Side-chain changes in a nanobody against a Chloroflexota nucleotidyltransferase domain-containing protein

The target, a nucleotidyltransferase domain-containing protein from Chloroflexota, or possibly one domain of it: MVASQVELATKIDDFVYRLRSAVRVELVILYGSHARGKANEWSDIDIAVVSPEFEGKSAFEVQEIIARSTVGRAYRISPIGYPSSEYHNPRRHPFLGEIIRTGRVVYEARRD

The starting nanobody: EVQLVESGGGLVQAGGSLRLSCVASGIIDSDSLRAWYRQPPGNERDWVATILFKLEIYADSVKGRFTVSRDNAKNTLYLQMNSLEPEDTATYYCWDLRNRIWGQGTLVTVSS

The two are predicted to dock like this:
Amino acid sequence: MVASQVELATKIDDFVYRLRSAVRVELVILYGSHARGKANEWSDIDIAVVSPEFEGKSAFEVQEIIARSTVGRAYRISPIGYPSSEYHNPRRHPFLGEIIRTGRVVYEARRD
Amino acid sequence: EVQLVESGGGLVQAGGSLRLSCVASGIIDSDSLRAWYRQPPGNERDWVATILFKLEIYADSVKGRFTVSRDNAKNTLYLQMNSLEPEDTATYYCWDLRNRIWGQGTLVTVSS
């Protein structure tokens, strides 16, 4: 239980580090069972990634960009990408709204 | 080139408080995972707390008594230890995952 929480944080740190080498990341939010403290060893690590570089891209294009950052067989990370405009105006996206309301920010870019 | 230097250890009576500091020098990723470990006399290093951005994770033995935090402007990681018990006696080490480095440790002794 405790060891699995440290392993979770380690996997998130590594994922975010790799992603930041490929895209400008504004925010990463942990959501789902891990954010609610109800995860088991089979649970995916549900991550929302917010980036200004996702503007004007299709969902397939966004997921392809993120997929290149997926670490191999040791990780069960389920990333989903959102353009920054949707994050800053989430009323039109009930799922993103729920992620923002219930999730935990695990990375945020510093202003300037 | 990166170094971690802990300070703030000392002798304290049971029930007392101490605040440990871990100052990072050199080129460091201020957003990377940091952790506190401790090594009780004659024992292995045990995990105490981890911080990744605003995500804080604690060993069960210190939950509610210890608080990890960081000040990125000062490149400093903190451990606030309250309600100290003799079982908290240990050398406390700071850990940076990105560079895989330990600090030198700071000794905390809790007397009854």

The site combined a helical face of the target, from Gln5 to Arg20, with a neighboring stretch of strand, from Arg104 to Glu108. In the starting model, the binder's CDR3 and framework Trp47 lay against the helical part, while CDR1 and CDR2 each reached both helix and strand. Numbering is sequential along each chain and follows no antibody scheme.

Every structure and binding outcome described here was predicted by computation, and none was measured. Each step made one change to the parent, the best design up to that point.

Step 1. Arg100Asp reversed the charge of a CDR3 residue that had no consistent contact with the target. When the change was modeled, the complex was essentially unaffected, and the parent was kept. The aspartate found no lasting partner either, which probably explains why the charge mattered so little in this design.

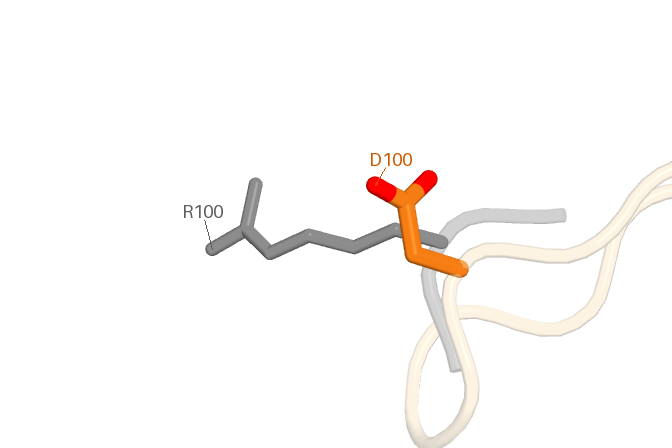
Binder change Arg100Asp, with the old side chain in gray and the new one in orange; target residues, blue in the close-ups, are here too distant to be drawn. Here and below, any dashes link polar atoms that lie close in one sampled model; the text counts only contacts that most of the models share.

Step 2. Ile57Thr put a smaller, polar side chain in CDR2, where isoleucine had rested against target Gln5. Predicted affinity was on a par with the parent's, and the change was not kept. Threonine still touched Gln5. Elsewhere, binder Lys54 gained packing and a backbone hydrogen bond with target Val105, while CDR1 lost its Asp29 salt bridge and two hydrogen bonds. These shifts may have offset each other.

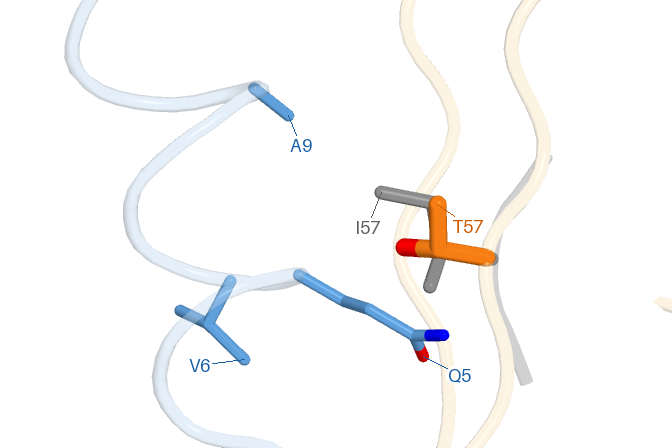
Binder change Ile57Thr beside target Gln5, Val6 and Ala9.

Step 3. Leu52Tyr replaced a CDR2 leucine that sat against Ala9, Ile12 and Asp13 of the target helix. The result was a far worse predicted binder, so leucine stayed. The variant could not be placed on the target with confidence. Most likely the space against the helix suited a leucine and could not accommodate a long, rigid ring.

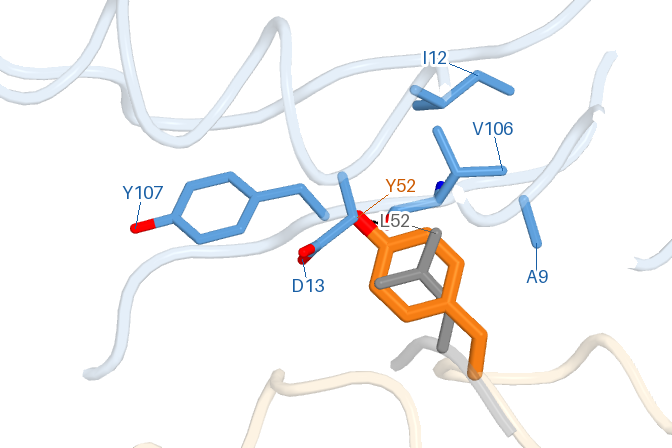
Binder change Leu52Tyr among target Ala9, Ile12, Asp13, Val106 and Tyr107.

Step 4. Lys54Ser shortened a CDR2 residue that had only grazed target Arg104 and Val105. Predicted binding went up, and this variant became the parent. The Ser54 backbone hydrogen-bonded to Arg104 and to the backbone of Val105, which also took a hydrogen bond from the serine side chain. Nearby, binder Leu52 gained contact with target Val106, and binder Leu55 with target Ala9. The small polar residue seems to have let the loop settle along the strand, and removing a positive charge near Arg104 may also have helped.

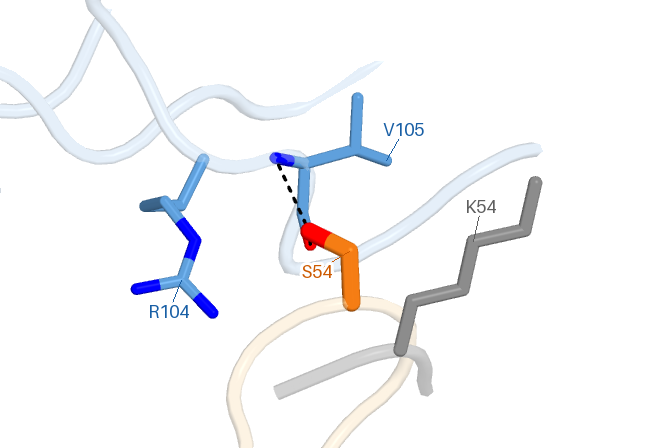
Binder change Lys54Ser next to target Arg104 and Val105.

Step 5. Ile57Leu moved the branch point of the side chain lying against target Gln5. With leucine in the sequence, expected affinity was about the same, and the parent stood. The Gln5 contact survived, and binder Trp47 reached that residue too. A few contacts lapsed, including the salt bridge from binder Asp29 to target Arg20. Taken with the threonine result, this suggested that position 57 was fairly indifferent to exact shape.

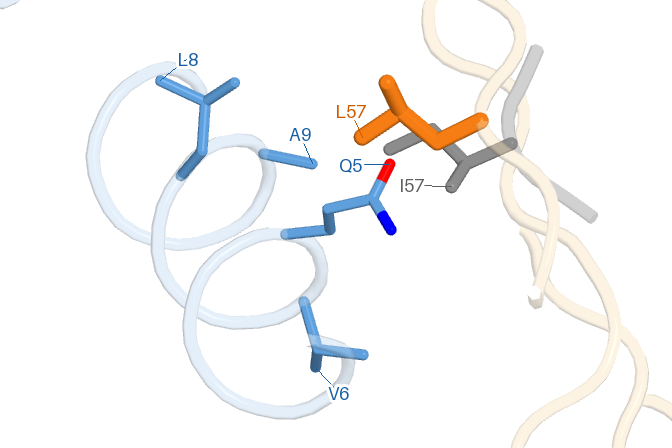
Binder change Ile57Leu with target Gln5, Val6, Leu8 and Ala9.

Step 6. Phe53Arg introduced a long, charged side chain where a CDR2 ring had lain across target Val106, Tyr107 and Glu108. The modeled complex was strongly destabilized, and the change was dropped. No reliable binding arrangement emerged. Although Glu108 might look like a partner for arginine, the cost of fitting a bulky, well-hydrated group against the strand plausibly outweighed any attraction.

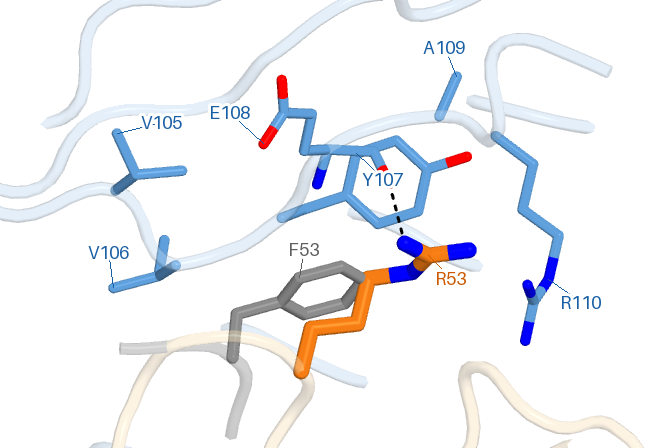
Binder change Phe53Arg alongside target residues Val105 to Arg110.

Step 7. Leu55Ile exchanged one isomer for another at a CDR2 position touching target Ala9 and Val106. The variant showed a large loss of predicted affinity and was set aside. Its position on the target was uncertain, so there were no contacts to interpret. Isoleucine branches right next to the backbone, and it may have distorted the loop or fitted poorly between helix and strand.

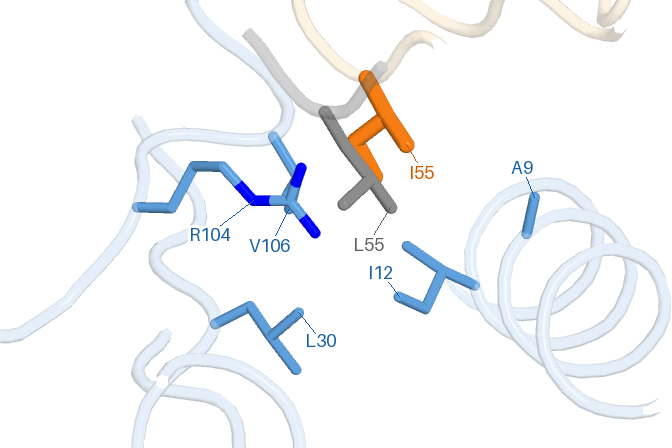
Binder change Leu55Ile near target Ala9, Ile12, Leu30, Arg104 and Val106.

Step 8. Leu33Val trimmed a CDR1 residue that leaned on target Ala9 and Asp13 and hydrogen-bonded to Asp13 through its backbone. This gave a much worse binder in the prediction, and leucine was retained. The model yielded no trustworthy placement. Valine, shorter and branched closer to the main chain, probably could not reproduce leucine's fit against the helix.

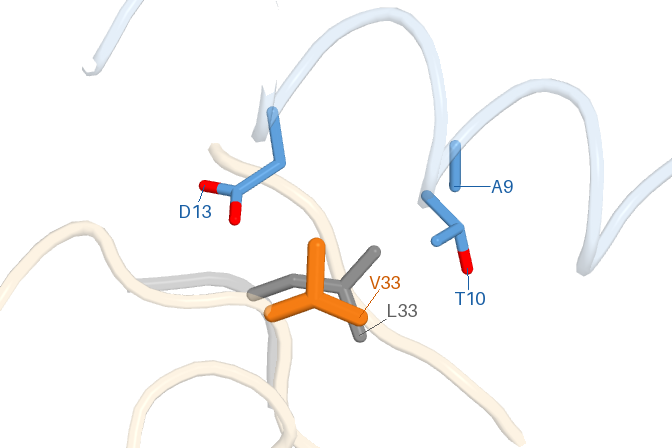
Binder change Leu33Val facing target Ala9, Thr10 and Asp13.

Step 9. Asp29Tyr put a neutral ring in place of the CDR1 carboxylate paired with target Arg20. Computed binding went down sharply, and the parent was kept. Tyrosine made no persistent contact, hydrogen bonds from binder Ser30 to target Arg110 and from binder Leu33 to target Asp13 disappeared, and binder Arg98 now lay near the like-charged Arg20. The aspartate may have helped balance those positive charges. Its salt bridge had lapsed harmlessly in steps 2 and 5, however, so that contact alone did not explain the drop.

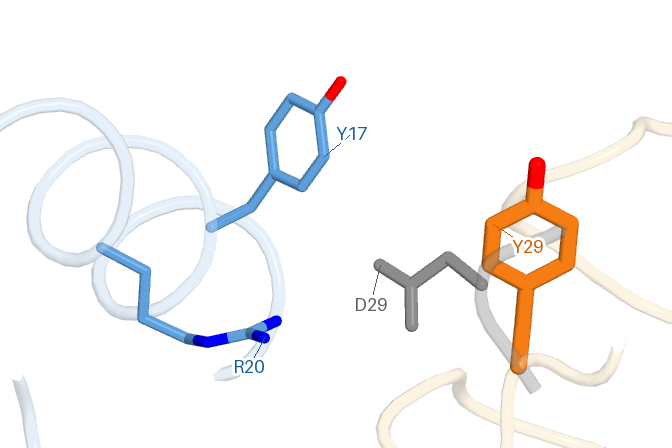
Binder change Asp29Tyr with target Tyr17 and Arg20.

Step 10. Phe53His offered a smaller, more polar ring at the position covering target Val106, Tyr107 and Glu108. Once histidine was in place, predicted affinity was roughly unchanged, and phenylalanine remained in the parent. Histidine kept those contacts, touched target Val105, and hydrogen-bonded to Glu108 and the Val105 backbone. The new bonds perhaps only repaid the cost of taking polar groups out of water.

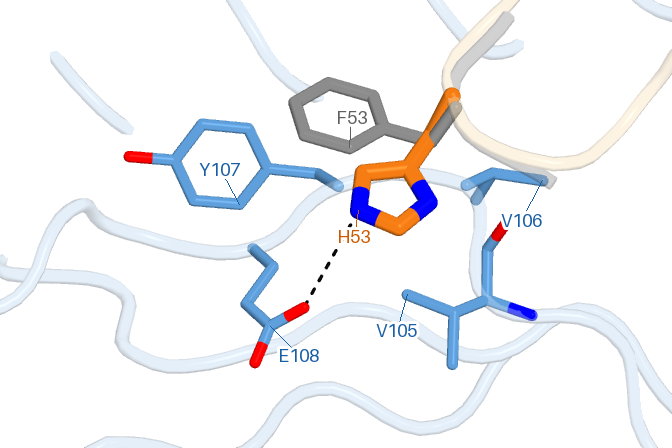
Binder change Phe53His against target Val105, Val106, Tyr107 and Glu108.

Step 11. Phe53Leu swapped the same ring, lying on target Val106 through Glu108, for a branched aliphatic group. When this was modeled, the complex was greatly destabilized, and the change was discarded. Leucine still touched every target residue from Val105 to Glu108, so the contacts did not account for the loss. One possibility is that a flat ring could slip against the strand where a thicker side chain could not sit comfortably.

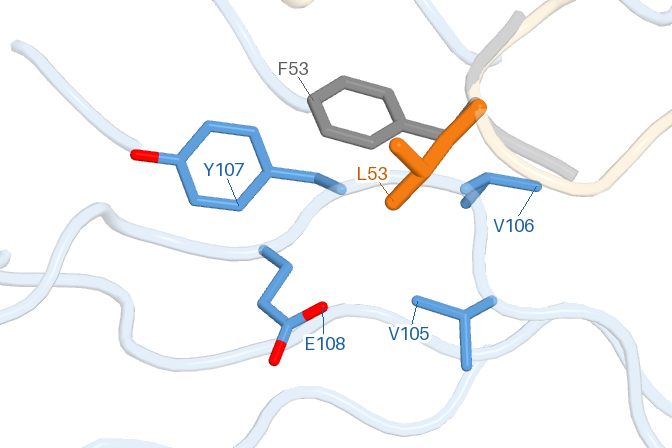
Binder change Phe53Leu beside target residues Val105 to Glu108.

Step 12. Leu55Phe enlarged the side chain that bridged target Ala9 and Val106. There was a loss of predicted affinity, and leucine stayed. The ring kept both contacts and reached target Leu8, Leu30 and Arg104, but binder Ser54 lost its backbone hydrogen bond to Arg104. The extra bulk may have bought its wider contact by nudging the loop out of position.

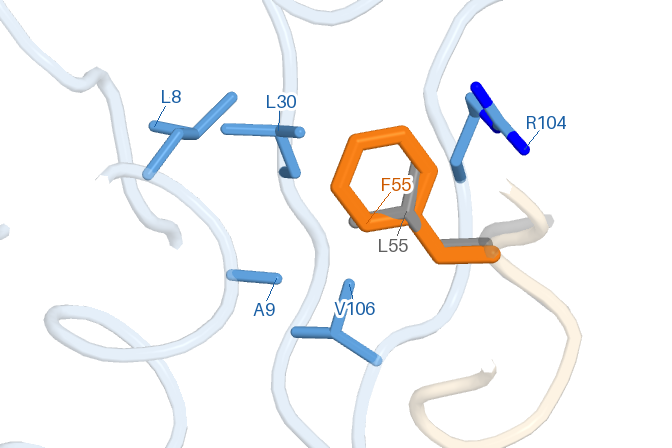
Binder change Leu55Phe among target Leu8, Ala9, Leu30, Arg104 and Val106.

Step 13. Leu55Tyr placed a hydroxyl-bearing ring at that same contact with target Ala9 and Val106. It brought no real change in predicted binding and was not carried forward. Tyrosine touched the same target residues as phenylalanine had, but this time the hydrogen bond from binder Ser54 to target Arg104 survived. That may be why it was tolerated, although the broader packing earned nothing over leucine.

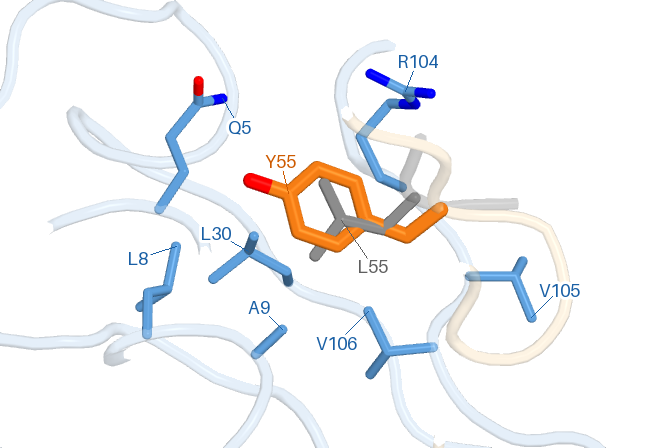
Binder change Leu55Tyr with target residues including Leu8, Ala9, Leu30, Arg104 and Val106.

Step 14. Phe53Gly removed altogether the side chain lying over target Val106, Tyr107 and Glu108. Modeled binding went up, and the variant, carrying Phe53Gly + Lys54Ser, became the parent. Glycine only brushed target Val105 and Val106, and binder Leu55 lost its contact with target Ala9, so added packing was not the explanation. Glycine can adopt backbone angles that are costly for other residues, and it may have relieved strain or crowding beside Ser54. On that reading, the two rings had merely been accommodated, and leucine and arginine had fitted much less well.

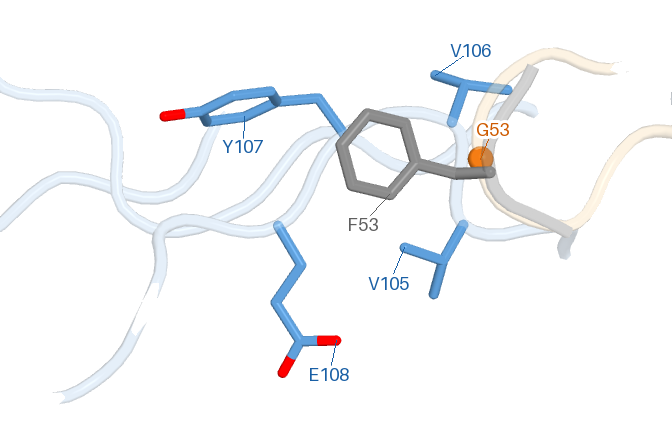
Binder change Phe53Gly next to target Val105, Val106, Tyr107 and Glu108.

Step 15. Ser32Lys added length and positive charge to a CDR1 residue in marginal contact with target Asp13. With lysine in the sequence, expected affinity was far lower, and serine was kept. The complex could not be modeled with any certainty. Despite the acidic neighbor, there was probably too little room for lysine at this point in the loop, immediately beside binder Leu33.

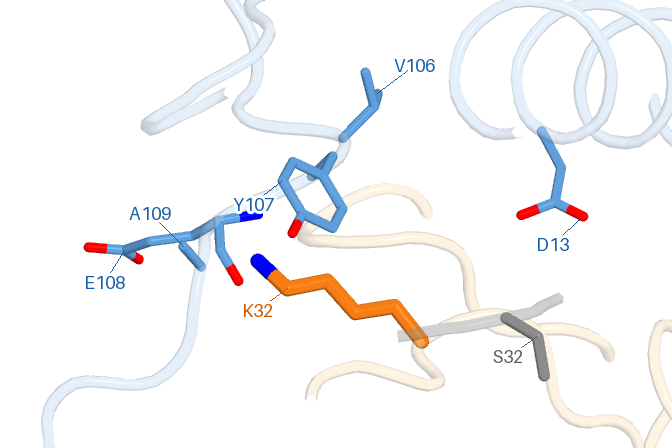
Binder change Ser32Lys near target Asp13 and Val106 to Ala109.

Step 16. Leu52Ser put a small polar residue where leucine now contacted target Ala9, Ile12, Asp13 and Val106. The predicted complex was severely destabilized, and the parent stood. No dependable arrangement was found, but serine would presumably have left a largely hydrophobic patch uncovered. Together with the tyrosine result, this pointed to a need for a nonpolar side chain of about leucine's size.

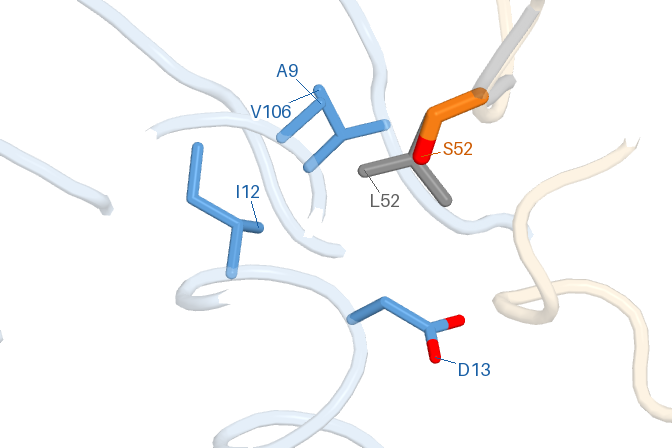
Binder change Leu52Ser, superimposed on the parent's pose, with target Ala9, Ile12, Asp13 and Val106.

Step 17. Leu97Asn substituted an amide for a CDR3 leucine resting on target Thr10 and Asp13. The variant gained predicted affinity and became the parent. Asparagine hydrogen-bonded to target Asp13 and Asp14, and binder Arg100, which had lacked a partner in step 1, formed a salt bridge with Asp14. A hydrogen-bond donor apparently suited this acidic patch better than a hydrocarbon did, even though binder Arg98 ended up close to the positive charge of target Arg20.

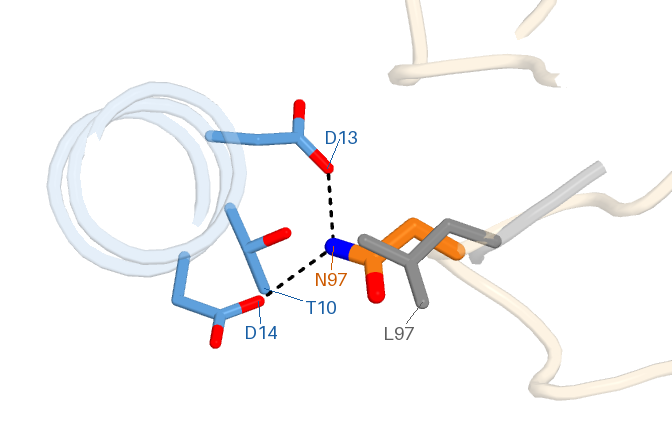
Binder change Leu97Asn facing target Thr10, Asp13 and Asp14.

The best design overall carried Phe53Gly + Lys54Ser + Leu97Asn. It was predicted to bind far better than the starting nanobody, and its interface was modeled with confidence.

Its sequence: EVQLVESGGGLVQAGGSLRLSCVASGIIDSDSLRAWYRQPPGNERDWVATILGSLEIYADSVKGRFTVSRDNAKNTLYLQMNSLEPEDTATYYCWDNRNRIWGQGTLVTVSS

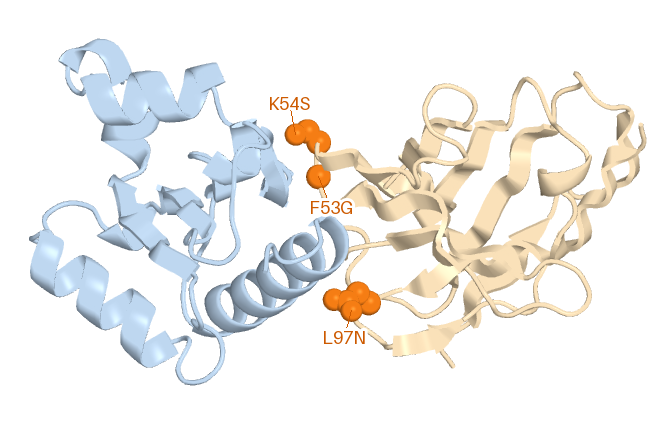
The whole final complex, with the target in pale blue, the binder in pale orange and the side chains that differ from the start as orange spheres.

For the nonpolar surface around target Ala9, Ile12 and Val106, the predictions favored closely fitted leucines at binder positions 33 and 52. Valine at 33 was very costly, as were both tyrosine and serine at 52. Position 55 accepted leucine or tyrosine, but disfavored phenylalanine and especially isoleucine. Toward the start of the helix, binder Trp47 rested on target Val6, though it was never varied, and position 57, against target Gln5, took isoleucine, leucine or threonine about equally well.

Along the target strand, the models preferred small residues and hydrogen bonding to the backbone, with glycine at binder position 53 and serine at 54 facing target Arg104 and Val105. At the acidic pair, target Asp13 and Asp14, they favored asparagine at binder position 97, accompanied by salt bridges from Arg98 and Arg100. Opposite target Arg20, aspartate at binder position 29 did much better than tyrosine.

The predictions argued against introducing long, positive side chains at binder positions 32 and 53 simply because an acid lay nearby, and against treating hydrophobic residues as interchangeable, as leucine at 53 showed. Nor was touching more of the target a dependable route to higher predicted affinity: larger rings at 55 gained nothing, whereas removing the ring at 53 helped.